# Varying a minibinder against a bacterial DUF2267 domain-containing protein

The starting design is a 63-residue minibinder that lays two helices against its target, a bacterial DUF2267 domain-containing protein. All structures and outcomes here are computed, not measured, and real binding may differ.

Target sequence: MNFEKYVANGNLFLKELAEELGVPGDKDRAGRILRAVLHALRRRLTPEEFLDLLAQLPMCIKAIAVDGWRITESPDKSIKHVEDLIHAVMEEDRRTAARDLGNEQHAKEAIKAVIRVIKRHVSDGEIKDVEAELPKQLREFIEEA

Starting design: HETPRERARRVLKILARMTKRKIARLKDKGLDWKKFRELLIFAGIVLGMGEEEARRIVERELS

This is the structural model for those sequences.
């Protein structure tokens, strides 16, 4: 067990994300946004596919993604369009959404940033598997990120 | 009425059941299905149970 390695890898992921979000050094904000995006994706994907995605992410990021999972929310097929995903993410960051995400356009850009970082850490095959579960607009959104 | 620990057990059982076919497919293909079993056990730990309990539940559900 190498706890220091897990923490270091998690911190590197958050640092990379903070830079992608345009808030270098603000790992707390990056972490809140990451949690919100992961939990919104958790709601939309089947648990099987979400676990496949997590398998390729750092240990501490897996923990953020799994935390508080109630399973009865998955898959929430009412999340069909990009605006549904944006609203789900803002709902998951409800307490601090205005500060972290701002308006819907800024939230959209933050979600794209998270997706870009995830895409750099998981295989193309896994991204295609995620896209296969999603309706067209969400597939294109993930692809264009 | 349902304690956090009781919810964690219920959720982990559901996760294991829902991924059972995937794990069987990985086994059939000679792919790293054990990595997935360990991920399920980890999920149990994060949800609030001890490792030994999480392992027991996952191994029973996947058997």
């Amino acid at each position: 067990m190498n706890f220091e390695k897990y923490v270091a890898n998690g911190n590197l992921f958050l640092k990379e994300l903070a830079e992608e979000l345009g808030v270098p050094g603000d790992k707390d904000r990056a972490g809140r946004i990451l949690r919100a995006v992961l939990h919104a994706l958790r709601r939309r994907l089947t648990p099987e596919e979400f676990l496949d995605l997590l398998a390729q992410l750092p240990m501490c990021i897996k923990a953020i993604a799994v935390d508080g999972w109630r399973i009865t929310e998955s898959p929430d097929k009412s999340i069909k369009h990009v605006e549904d995903l944006i609203h789900a993410v803002m709902e998951e960051d409800r307490r601090t959404a205005a500060r972290d995400l701002g308006n819907e356009q800024h939230a959209k850009e933050a979600i794209k940033a998270v997706i870009r970082v995830i895409k750099r850490h998981v295989s193309d095959g896994e991204i295609k598997d995620v896209e296969a579960e999603l309706p067209k607009q969400l597939r294109e959104f993930i692809e264009e990120a | 009425h349902e304690t956090p620990r009781e919810r964690a057990r219920r959720v982990l059982k559901i996760l294991a059941r829902m991924t059972k076919r995937k794990i069987a497919r990985l086994k059939d293909k000679g792919l790293d299905w054990k990595k997935f079993r360990e991920l399920l056990i980890f999920a149990g730990i994060v949800l609030g149970m001890g490792e030994e309990e999480a392992r027991r539940i996952v191994e029973r559900e996947l058997s």

On the binder's first helix, V11, I14 and L15 meet the target loop spanning W69 to I71. M18 and T19 rest on target P47 and E48, and K22 forms a salt bridge with target D52. The second helix sets F36, L39, F42, A43, V46 and L47 along a mostly helical surface, from target L51 to W69.

## Round 1: I to N at position 14

Binder I14 rests against target I71. Should this mutation be made, recognition of the target is predicted to deteriorate. No reliable pose emerges; a polar amide is probably a poor partner for that hydrocarbon side chain. The start remains the running best.

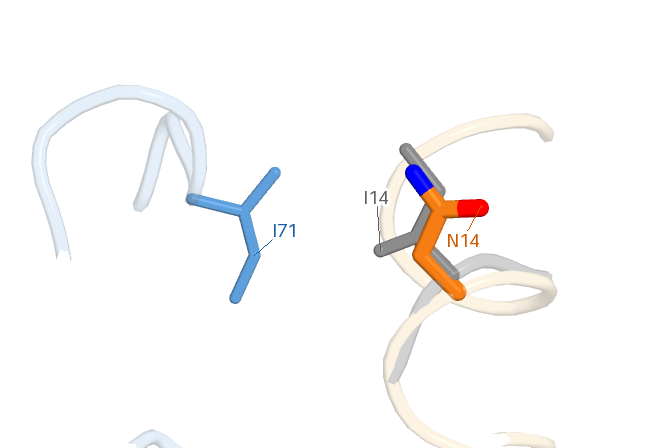
I to N at position 14, overlaid on the earlier pose, with the old side chain gray, the new one orange and target I71 blue. The close-ups each come from a single predicted structure, whose polar contacts are dashed; some don't hold up in repeat predictions, and the text doesn't count them.

## Round 2: R to K at position 17, T to M at position 19

R17 has no lasting target contact, while T19 touches target E48. If both mutations are introduced, binding is expected to improve, making this the running best. M19 reaches target L51 as well as E48, though K22 loses its packing against target D52. Methionine's longer, nonpolar reach may help, but neither mutation is tested alone.

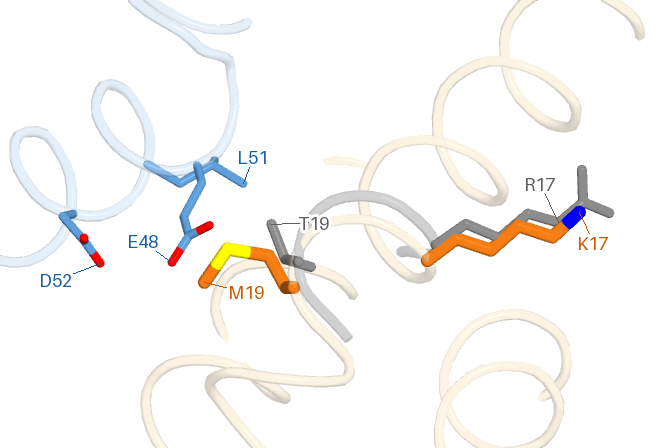
T to M at position 19 and R to K at position 17, with target E48, L51 and D52.

## Round 3: K to L at position 22, R to Q at position 25

K22 lies against target E48 and pairs with target D52, while R25 grazes that same E48. Per the model, these mutations probably impair recognition severely. The binder cannot be placed with confidence. Removing positive charges beside an acidic patch is a plausible cause.

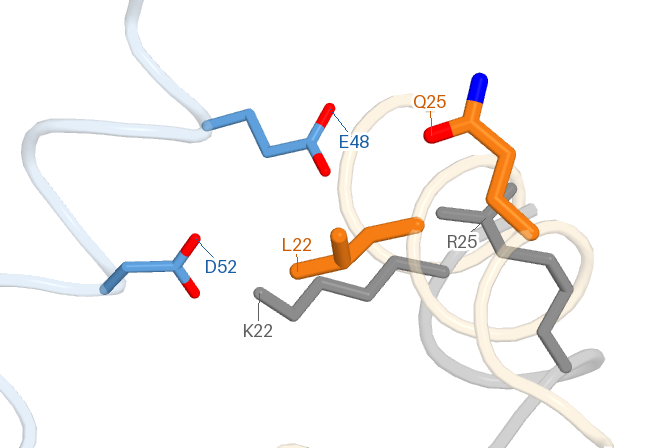
K to L at position 22 and R to Q at position 25, overlaid on the earlier pose, with target E48 and D52.

## Round 4: V to I at position 11

V11 sits against target R70 and I71. With isoleucine there, the design is a looser predicted binder than the running best. I11 keeps only target I71, suggesting that a larger branched side chain fits this loop less well.

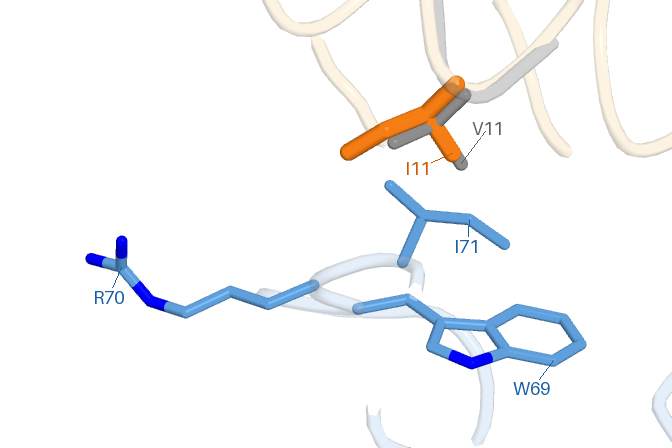
V to I at position 11, with target W69, R70 and I71.

## Round 5: M to Y at position 19

M19 contacts target E48 and L51. Should tyrosine replace it, recognition is expected to deteriorate sharply. No dependable pose results. A rigid ring may not fit where flexible methionine does.

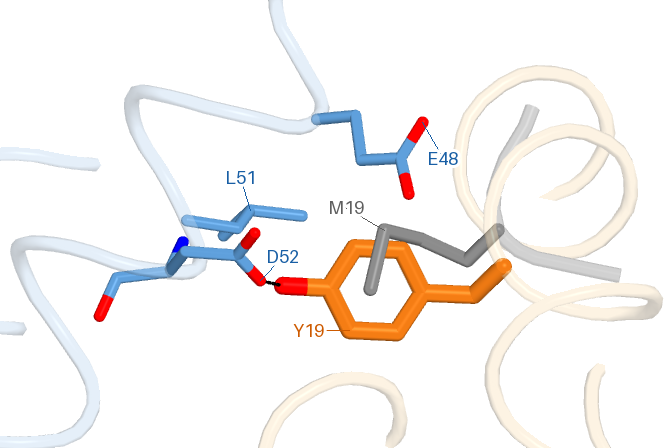
M to Y at position 19, with target E48, L51 and D52.

## Round 6: L to V at position 39

L39 nestles among target L51, A55 and K62. If valine is introduced, predicted binding weakens greatly. The binder's placement becomes uncertain, perhaps because valine is too short for this space and less suited to a helix.

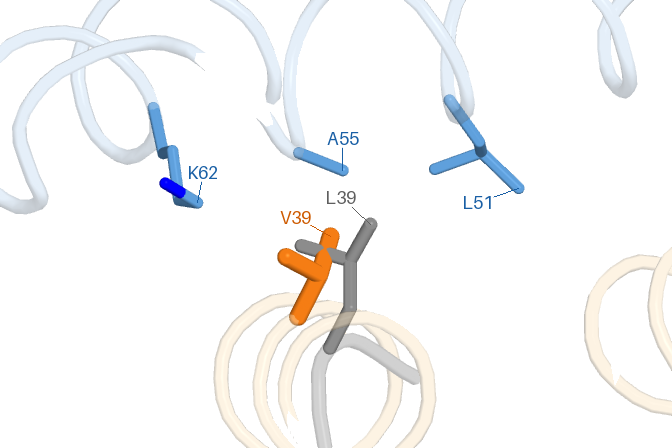
L to V at position 39, with target L51, A55 and K62.

## Round 7: F to N at position 36

In the running best, F36 covers target D52 and A55. Per the model, asparagine probably impairs recognition badly. There is no trustworthy pose to inspect, but losing a broad nonpolar surface is a likely cost.

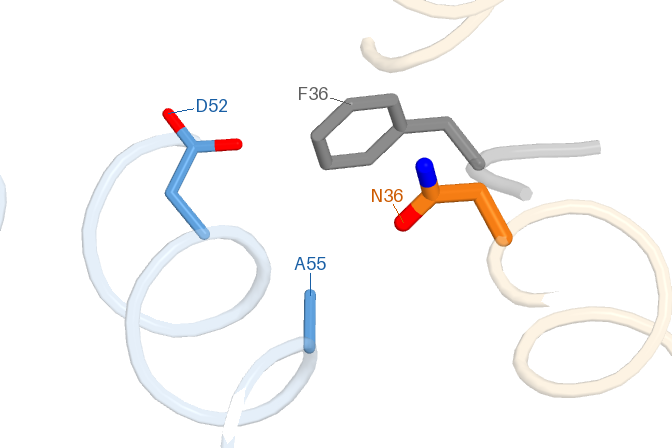
F to N at position 36, with target D52 and A55.

## Round 8: M to L at position 49

M49 lies in a binder loop, without persistent target contact. The leucine variant is modelled as a tighter binder than the running best, and takes its place. L49 also stays off the target, while L15 gains contact with target L51. Any benefit seems indirect, possibly through how the helices settle.

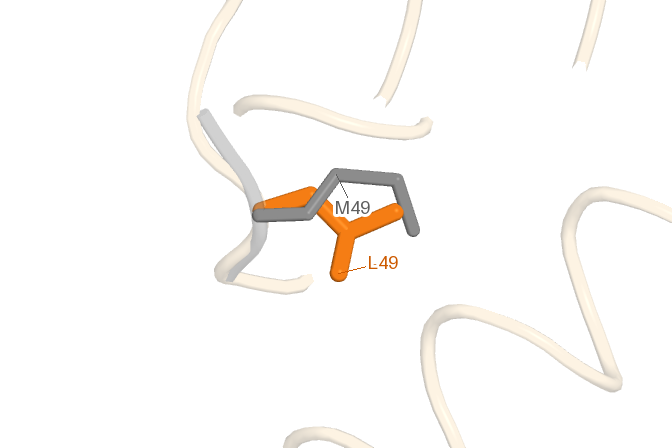
M to L at position 49, with no target residue near enough to draw.

## Round 9: I to W at position 14, F to L at position 36

I14 touches target I71, and F36 now touches target A55. Should both mutations be made, computed recognition deteriorates steeply. No convincing pose appears. Crowding at position 14, lost bulk at position 36, or both could be responsible.

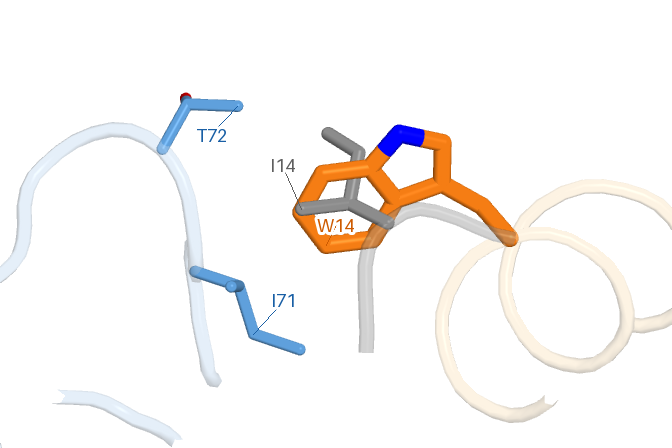
I to W at position 14, with target I71 and T72.

## Round 10: V to I at position 11, M to V at position 19

V11 meets target R70 and I71; M19 meets target E48 and L51. If this pair is introduced, binding is predicted to weaken greatly. I11 retains its partners this time, but V19 only brushes target L51. The second helix also loses contacts: L39 with target A55, F42 with target K62, and L47 with target W69. Shortening residue 19 may compound the cost of isoleucine seen earlier.

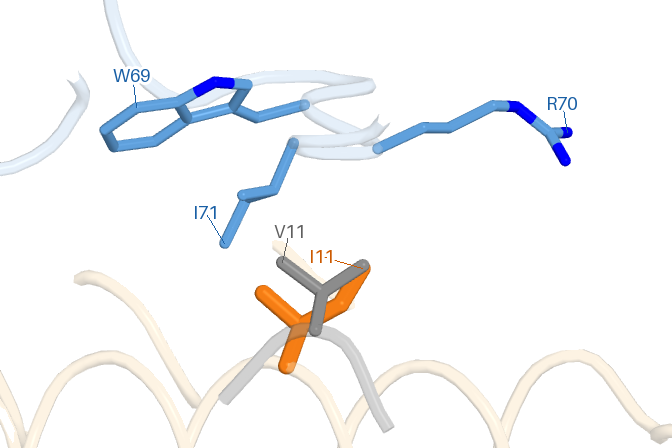
V to I at position 11, with target W69, R70 and I71.

## Round 11: M to A at position 18

M18 leans on target P47. Per the model, alanine probably leaves recognition intact. A18 touches target E48 instead, while K22 gains packing against target E48 and a salt bridge to target E49. This methionine appears dispensable, but the mutation is not carried forward from this round.

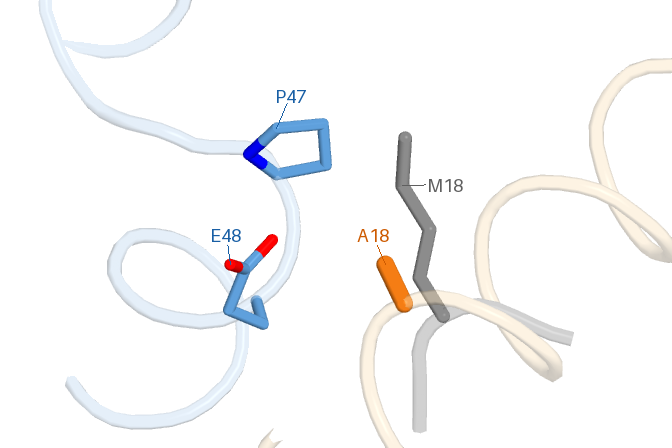
M to A at position 18, with target P47 and E48.

## Round 12: L to V at position 39

With L49 now in the binder, L39 still contacts target L51, A55 and K62. The valine variant is a far looser predicted binder than the running best. V39 reaches target A55 and K62 but misses L51, supporting the idea that length matters here.

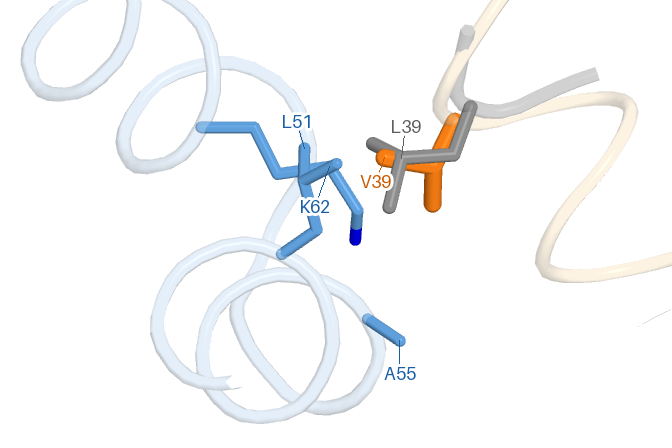
L to V at position 39, with target L51, A55 and K62.

## Round 13: R to E at position 10, V to E at position 11

R10 skims target R70, and V11 lies against target R70 and I71. Should both become glutamate, recognition is expected to continue essentially unaltered, so the running best stands. E10 has no stable contact, while E11 keeps valine's partners and hydrogen-bonds to the backbone of target I71. I14, M18 and K22 gain contacts with target T72, I71 and E48, respectively. These gains may merely offset the cost of partly burying a charge.

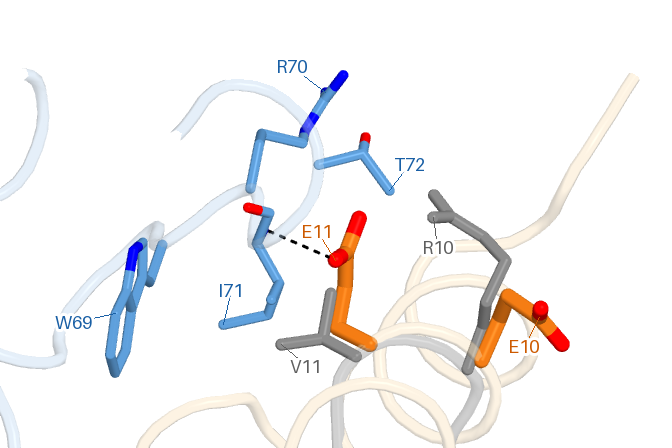
V to E at position 11 and R to E at position 10, with target W69, R70, I71 and T72.

## Round 14: M to F at position 19, L to A at position 39

M19 touches target E48 and L51; L39 touches target L51, A55 and K62. If both mutations are introduced, modelled binding weakens drastically. The pose is unresolved. A ring at position 19 and a short side chain at position 39 echo earlier losses, so either may contribute.

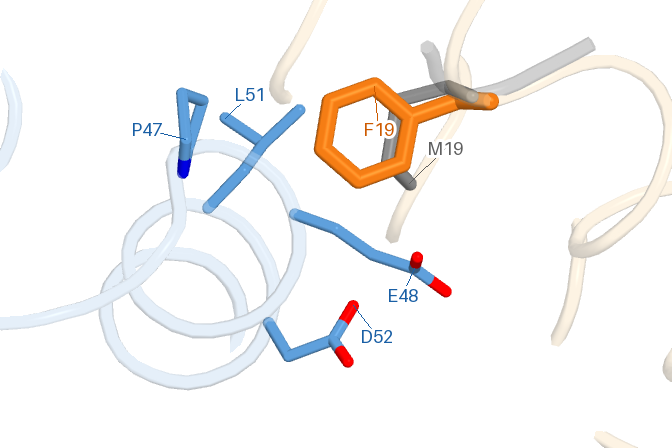
M to F at position 19, with target P47, E48, L51 and D52.

## Round 15: R to V at position 7, M to V at position 19

R7 presses against the similarly charged target R70, and M19 contacts target E48 and L51. Per the model, this pair probably impairs recognition severely. No reliable placement is found. Any relief of repulsion seems outweighed, perhaps by the loss of methionine's reach.

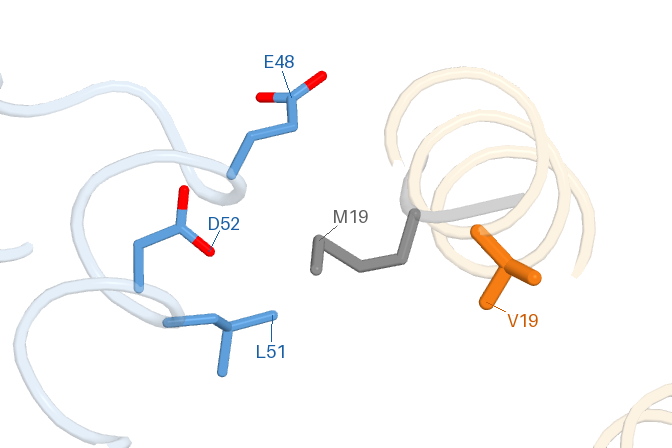
M to V at position 19, with target E48, L51 and D52.

## Round 16: M to A at position 18, R to V at position 37

M18 rests on target P47, while R37, on the second helix, has no consistent target contact. The double mutant is a far tighter predicted binder than the running best, and replaces it. A18 only grazes target P47 and E48, and V37 gains no steady partner, so contacts do not explain the result. Alanine alone changes little in round 11, which points to V37, by itself or together with A18.

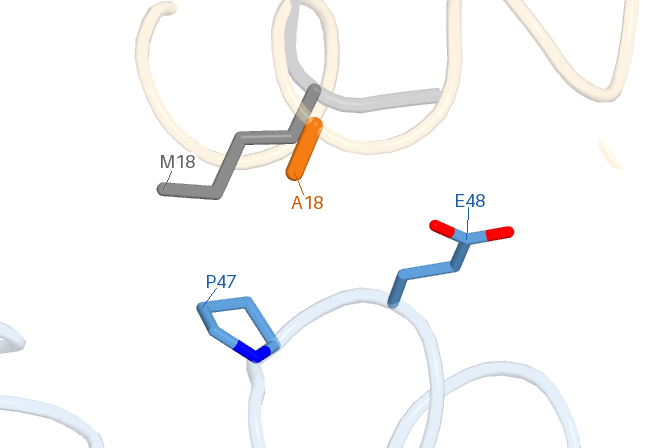
M to A at position 18, with target P47 and E48.

## The best design and what the target wants

The round 16 design is the best overall, with a confidently modelled interface and far better predicted binding than the start. It carries K17, A18, M19, V37 and L49.

Final design: HETPRERARRVLKILAKAMKRKIARLKDKGLDWKKFVELLIFAGIVLGLGEEEARRIVERELS

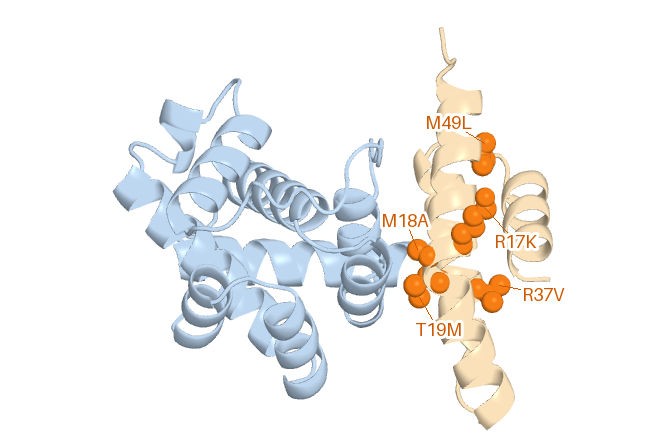
The final complex, with the target pale blue, the binder pale orange and side chains that differ from the start as orange spheres.

The predictions favor nonpolar side chains that reach target L51: flexible methionine at binder position 19 and leucine at 39. They also favor aromatic F36 over target A55, I14 against target I71, and positive charge near target E48 and D52, where K22 makes its salt bridge. Position 11 suits valine and tolerates glutamate alongside E10. L15, F42, A43, V46 and L47 complete the hydrophobic face, though alternatives there are untested.

The predictions disfavor rings at position 19, and probably valine too, along with shorter side chains at 39, isoleucine at 11 and asparagine at 14 or 36. They favor preserving the central contacts while varying positions outside the interface, such as 37 and 49.